The target was a DUF3828 domain-containing protein from Bacteroides. Its site combined helical surface with several loops, and presented aromatic side chains, charged groups and exposed backbone.

Target sequence: MKKILFLYIIHLGFALQSIQIQACCLEDNTKTIQFIKDFYANYVFGTKNYVPAVKKHCTAKLQKQLKDKYEFDGEGYAIWNFRTGTLQDGPNDISKVTSVVALGNGLYKVSFIDMGIKGNRTLKIIYVNGTLKFDAIK

The starting design was a helical minibinder of 90 residues: GVVEDFEKKIEEYEKLADYLLENKDTEEGKKLVLAYDNLIYRIFVYTFHAKEKAEKSEGEEKEKYKELKKKLKELMKQAMEDQKEFKAAL

Every effect described here rests on how a computer model judged a predicted interface, so neither structures nor outcomes were measured. Each round applied one or two swaps to the best design so far, called the reference. Swaps always name binder residues.

## Round 1: R42M/K69R

R42M/K69R seemed to hurt predicted binding badly. In the starting design, binder R42 on helix 2 lay against target M115, and binder K69 on helix 3 against target F72. The variant could not be placed reliably, so its contacts offered no explanation, and the start remained the reference.

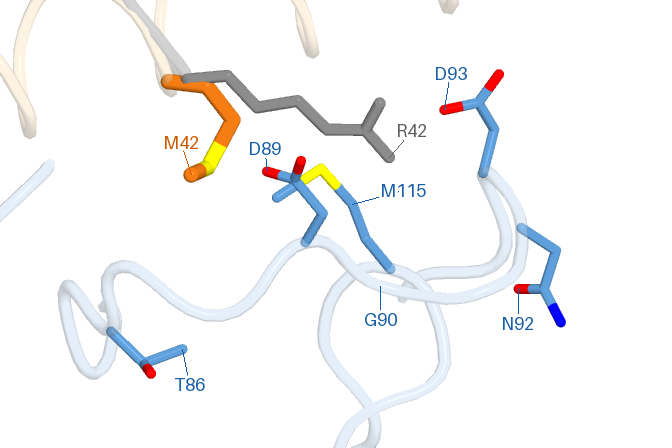
R42M laid onto the earlier pose near target D89, D93 and M115, with the old side chain gray, the new one orange and target residues blue. Only one of the repeated predictions is pictured each time, with dashes for its possible hydrogen bonds; the text goes by what most predictions agree on, which may be fewer bonds.

## Round 2: T47W/K73W

For modelled binding, T47W/K73W was highly detrimental. Both original residues touched target F72, and binder K73 also hydrogen-bonded to its backbone. Two tryptophans may have been too bulky beside that loop, though there was no trustworthy pose to check.

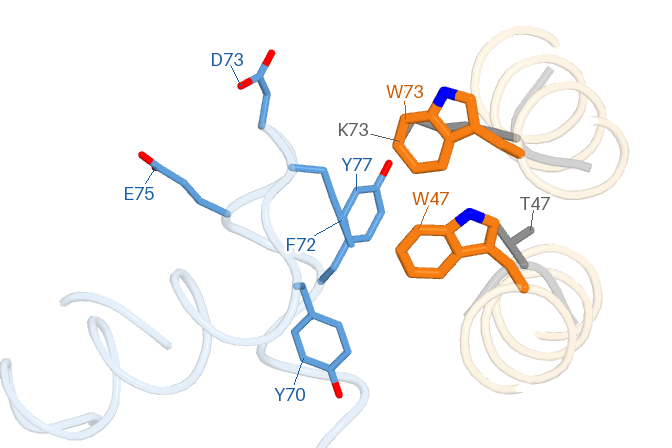
T47W/K73W beside target Y70, F72 and D73.

## Round 3: F44V/Y46H

Predicted binding after F44V/Y46H was better than that of the reference, and both swaps were carried forward. On helix 2, binder F44 had reached target Y70, F72, Y77 and W80, whereas valine kept only F72 and W80. Histidine at 46 still rested on target L87 but lacked the tyrosine's bond to its backbone. Binder K9 and Y13 gained polar contacts with target D89, although binder E12 brought a like charge near it. A smaller residue may have seated better in the aromatic patch, but neither swap was tested alone.

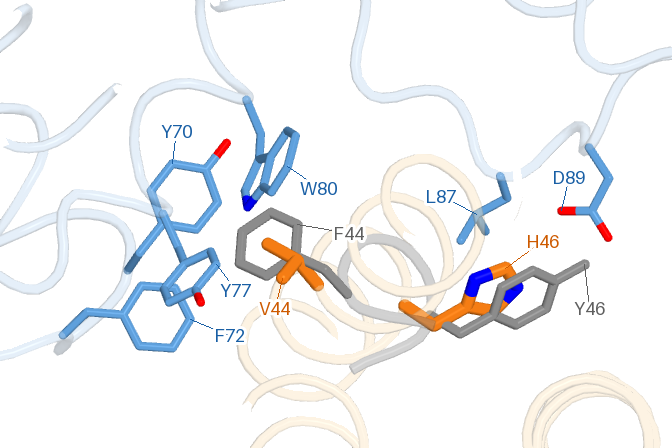
F44V/Y46H with target Y70, F72, Y77, W80 and L87.

## Round 4: D37H

Under D37H, the computed interaction was strongly favoured, and this variant became the reference. The aspartate on helix 2 had only grazed the target. Histidine hydrogen-bonded to the backbone of target Y43 and V44 and nestled against target Y50 and W80. Its ring, both polar and aromatic, probably suited a spot where backbone groups lay beside aromatic side chains. Binder R42 also gained bonds to the backbone of target T86 and L87.

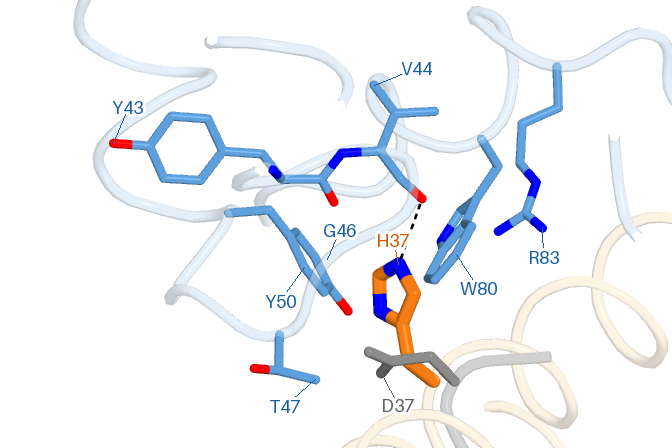
D37H among target Y43, V44, Y50 and W80.

## Round 5: N38Q/Y41F

With N38Q/Y41F, modelled binding appeared greatly diminished. Glutamine kept the asparagine's hydrogen bond to target R83 and added one to target S95. Phenylalanine preserved the ring packing around target W80 and M115, but the tyrosine's bond to the backbone of target G85 was gone. Either the missing hydroxyl or the longer amide could have been responsible.

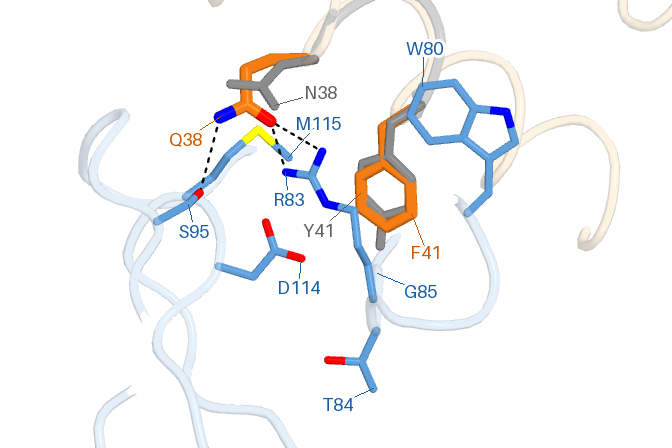
N38Q/Y41F with target R83, G85, S95 and M115.

## Round 6: N38V

Once N38V was introduced, the predicted interaction weakened sharply, and no dependable pose emerged. Binder N38 on helix 2 had hydrogen-bonded to target R83 while touching target M115. A valine side chain cannot make that bond, which plausibly contributed.

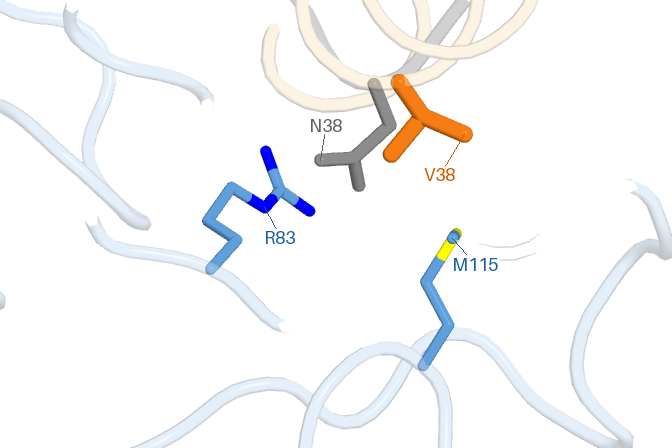
N38V beside target R83 and M115.

## Round 7: H37M

H37M seemed to do serious harm to computed binding. Methionine touched target T47 and Y50 but gave up the histidine's two backbone bonds and its contact with target W80. The binder shifted, and its R42 lost bonds to target T86 and L87. Hydrophobic bulk alone was apparently no substitute for the polar ring.

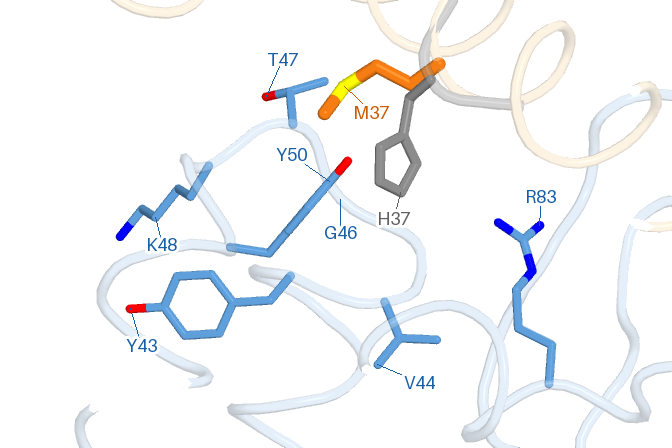
H37M near target Y43, V44, T47 and Y50.

## Round 8: V44L

V44L was very detrimental to predicted binding. Leucine met target W80 just as valine had, but binder Y41 lost its packing against target G85, and binder R42 lost a bond to target T86 while pairing with target D93. The larger side chain may have nudged helix 2 out of position, consistent with the earlier gain when phenylalanine was replaced here.

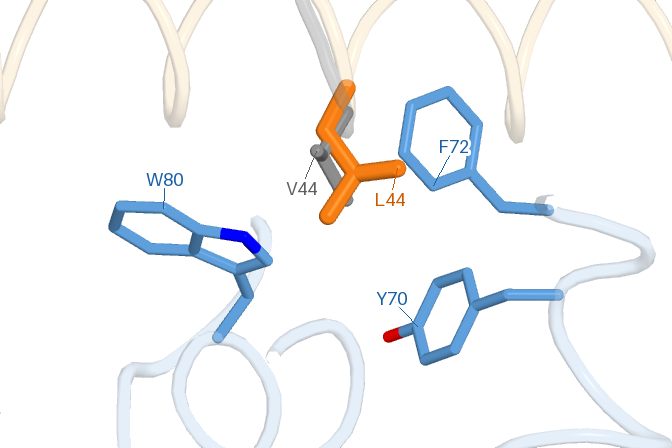
V44L with target Y70, F72 and W80.

## Round 9: I40Y/F48Y

Expected binding after I40Y/F48Y was far worse than that of the reference. On helix 2, tyrosine at 40 stayed against target W80 and added a hydrogen bond to target D73, while tyrosine at 48 lost the phenylalanine's contact with target Y70. Binder R42 also lost two backbone bonds. The new polar contacts seemingly did not repay these losses, though the swaps could not be judged separately.

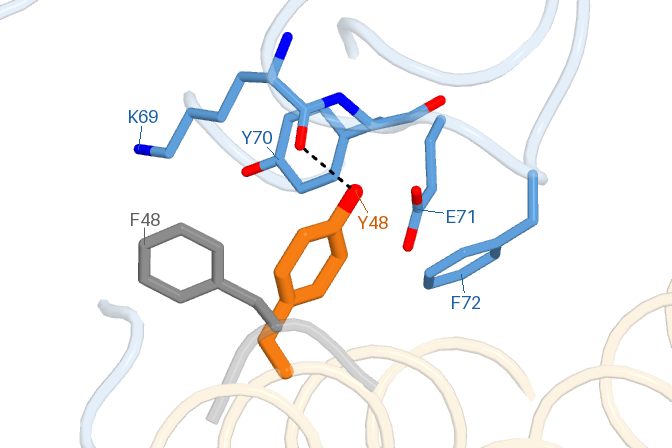
F48Y beside target K69, Y70 and F72.

## Round 10: Y41N/K87Q

Under Y41N/K87Q, the predicted interaction was essentially unaffected, and the reference stayed as it was. Asparagine at 41 still touched target W80 and R83 but no longer reached target G85 or M115. On helix 3, where lysine had hardly met the target, glutamine bonded to the backbone of target K48 and lay against target N49 and Y50. A gain there may have offset a loss at 41, or both effects may have been small.

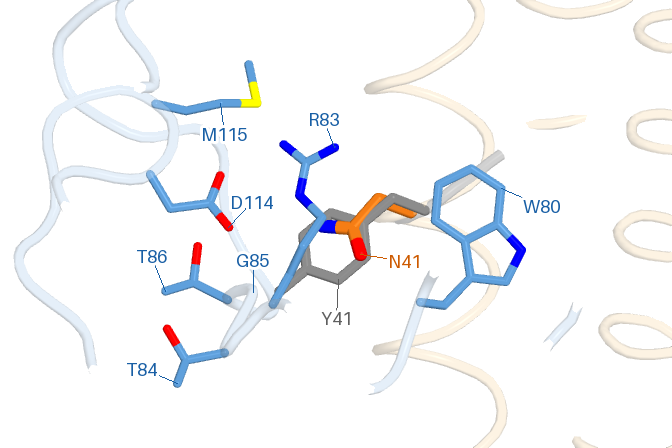
Y41N with target W80, R83, G85 and M115.

## Round 11: R42M/Q83M

In the presence of R42M/Q83M, computed binding appeared much reduced. Binder R42 had held the backbone of target T86, L87 and Q88 and formed a salt bridge with target D89. Methionine, with neither charge nor side-chain donors, merely leaned on target L87 and M115. The swap at 83 on helix 3 also removed a hydrogen bond to target Y50, so polar losses at either place could have mattered.

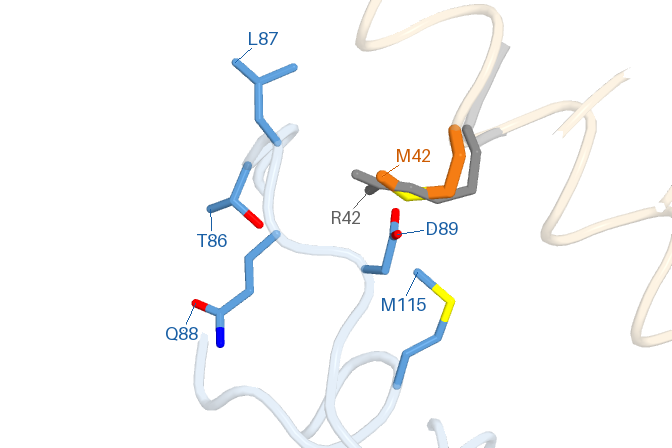
R42M by target T86, L87, Q88, D89 and M115.

## Round 12: I40M

With I40M in place, the modelled interaction weakened greatly. Isoleucine had sat against target W80, whereas methionine found no stable partner. Nearby, binder H37 lost its hold on target Y43 and Y50. The branched, less flexible isoleucine probably helped keep this part of helix 2 seated.

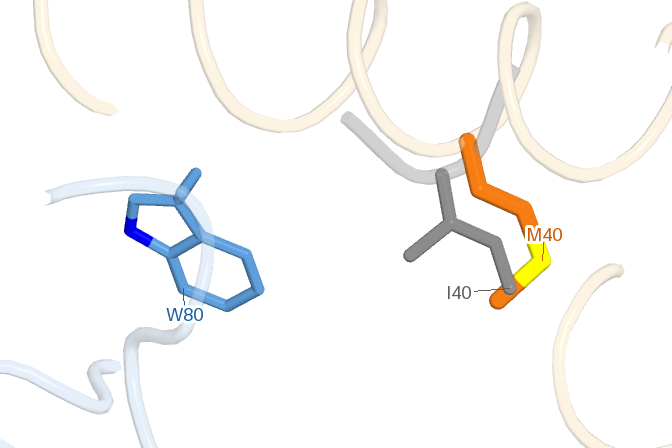
I40M next to target W80.

## Round 13: I40P/K87H

I40P/K87H looked severely damaging to predicted binding. Proline lost the contact with target W80, histidine at 87 picked up target T47, and the binder moved, breaking the bond from its Y41 to target G85. Proline lacks the backbone NH that a helix relies on, making it the likelier culprit, although it was not tested alone.

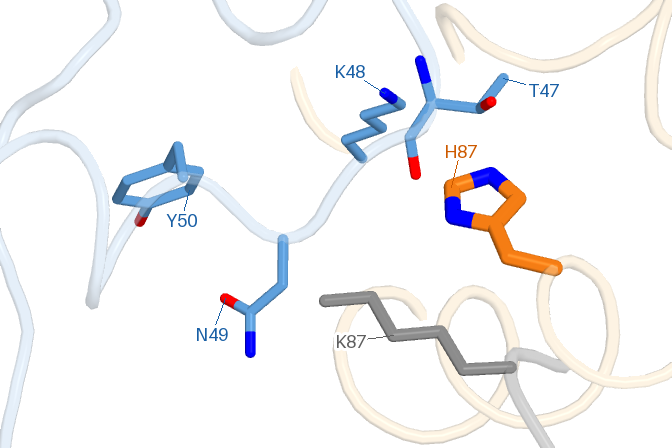
K87H near target T47, N49 and Y50.

## Round 14: F6V

For computed binding, F6V was strongly detrimental. Neither residue at this helix 1 position made a lasting target contact, so direct contacts did not explain the result. Binder R42 lost its bonds to target T86 and L87, perhaps an indirect effect of altered packing within the binder.

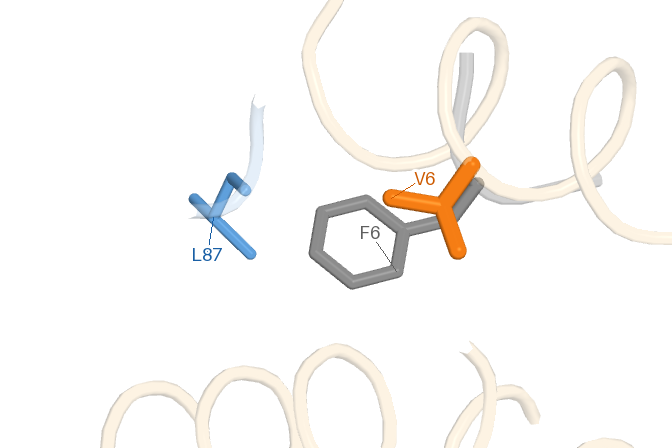
F6V with target L87.

## Round 15: V33Y

Predicted binding after V33Y was on par with that of the reference, and the swap was not kept. Tyrosine, like valine, rested on target T47, and binder K30 joined that contact. This position early in helix 2 appeared to have room for a large side chain without rewarding it.

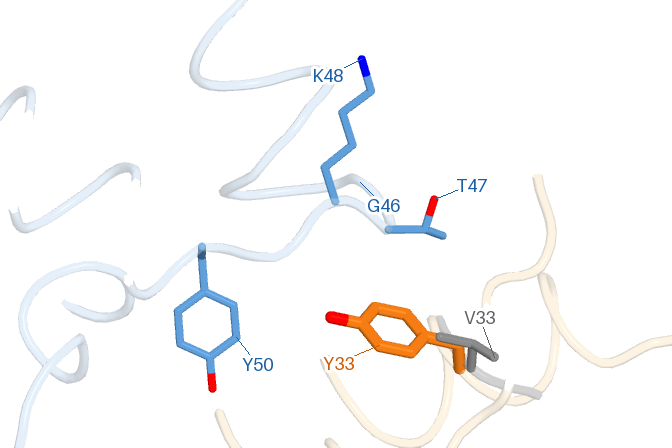
V33Y near target G46, T47 and K48.

## Round 16: K69N/Q83V

Under K69N/Q83V, the modelled interaction was heavily disfavoured. Binder K69 had formed a salt bridge with target E71, and binder Q83 a hydrogen bond with target Y50. Neither shorter replacement kept a steady contact, suggesting that helix 3 had lost useful polar support at one or both positions.

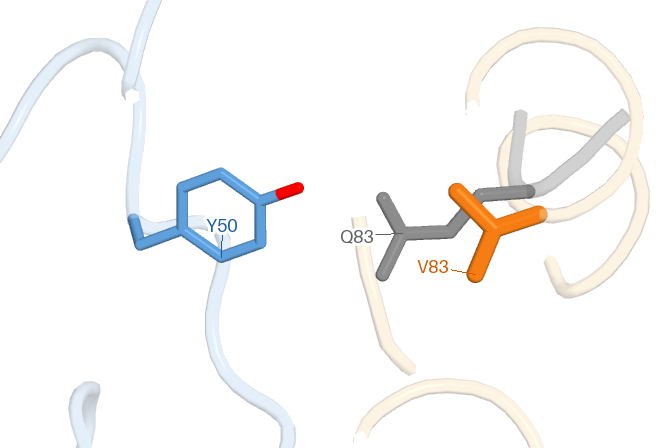
Q83V beside target Y50.

## Round 17: V33L/K51Q

In the presence of V33L/K51Q, predicted binding appeared enhanced, and the pair entered the reference. Leucine kept the contact with target T47. At the other end of helix 2, glutamine retained the lysine's bond to the backbone of target K69 but traded a salt bridge with target E71 for packing against target Y70. Binder F48 gained target F72, while binder Q83 lost its bond to target Y50. A closer fit against the aromatic residues may have helped, but the credit could not be assigned to one swap.

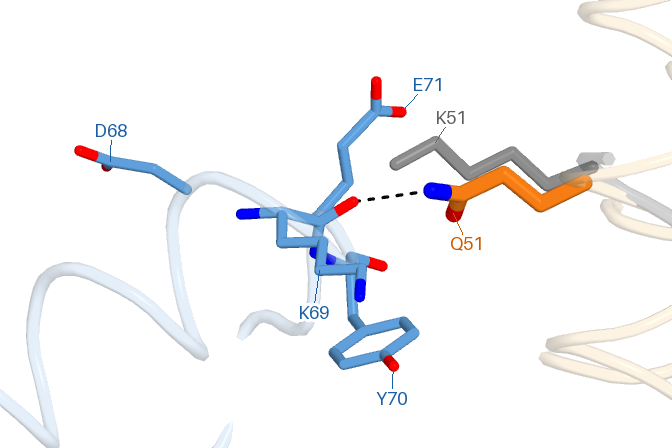
K51Q with target K69, Y70 and E71.

## Round 18: Y41F/V45F

Once Y41F/V45F was introduced, the computed interaction became far weaker. Phenylalanine at 41 again lacked the bond to target G85. At 45, the larger ring added target T86 to the valine's contacts with target G85 and L87, while binder R42 lost its bond to L87. The missing hydroxyl, crowding of this loop, or both may have outweighed the extra packing.

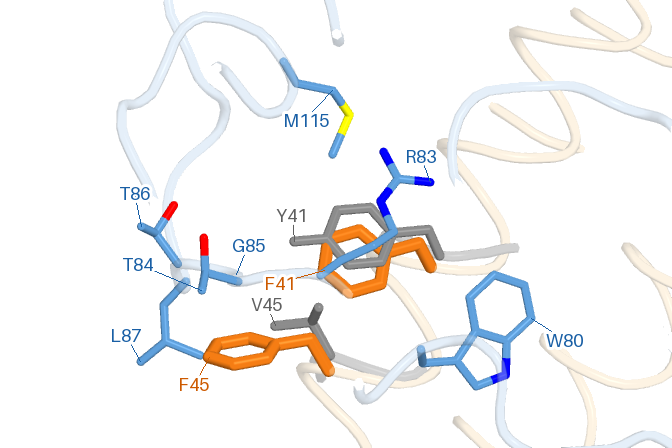
Y41F/V45F with target W80, G85, T86 and L87.

## Round 19: I40M/Y41F

I40M/Y41F seemed to hurt modelled binding a great deal. Both original residues had touched target W80, but the binder shifted and neither replacement held a consistent contact. Binder R42 also lost its bond to target Q88. Since I40M had been very costly alone, this said little about Y41F.

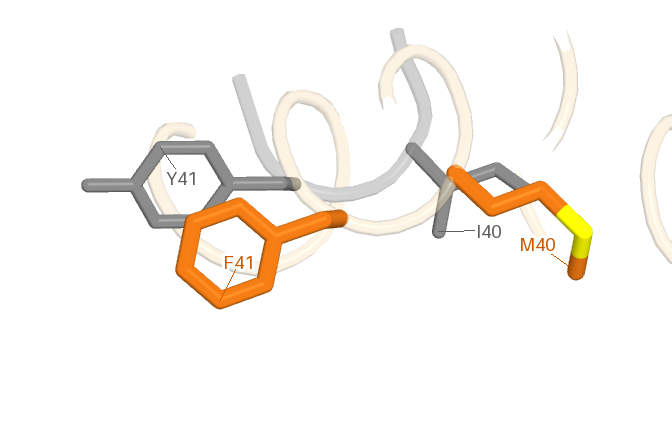
I40M/Y41F with the old binder laid onto the new pose, and no target residue close enough to draw.

## What the target wants from a binder

The best design came from round 17. It carried V33L/D37H/F44V/Y46H/K51Q and was predicted to bind far better than the start.

Final sequence: GVVEDFEKKIEEYEKLADYLLENKDTEEGKKLLLAYHNLIYRIVVHTFHAQEKAEKSEGEEKEKYKELKKKLKELMKQAMEDQKEFKAAL

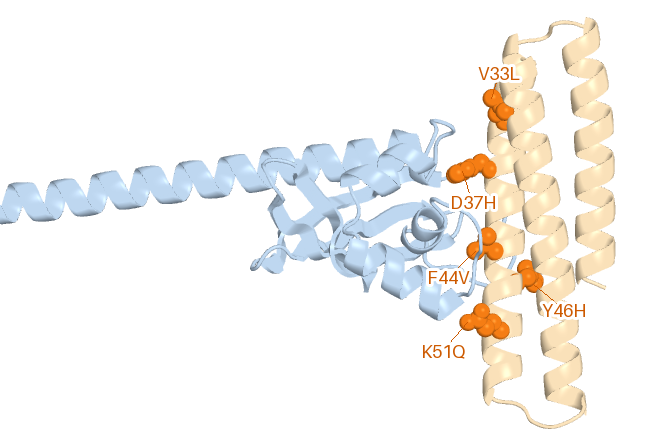
The final complex, with the target pale blue, the binder pale orange and side chains that differ from the start as orange spheres.

The predictions favoured an interface carried by helix 2, combining packing around target W80 with hydrogen bonds to exposed backbone. The clearest preference was histidine at binder position 37, which bonded to target Y43 and V44 and far outperformed aspartate and methionine. Single swaps also supported asparagine at 38 facing target R83, and compact, branched isoleucine at 40 and valine at 44 against target W80.

Evidence from paired swaps was less certain. It favoured arginine at 42 for the target loop from T86 to D89, leucine at 33 together with glutamine at 51, and keeping phenylalanine at 48 and lysine at 69. Tyrosine was the safer choice at 41: every variant with phenylalanine there fared badly, though always with a second swap, and asparagine was tolerated alongside K87Q.

The predictions argued against longer side chains at 40 and 44, proline within helix 2, nonpolar replacements for hydrogen-bonding residues, and shrinking binder F6 despite its lack of steady target contact. New contacts often accompanied worse outcomes when the backbone bonds of binder H37 or R42 were lost.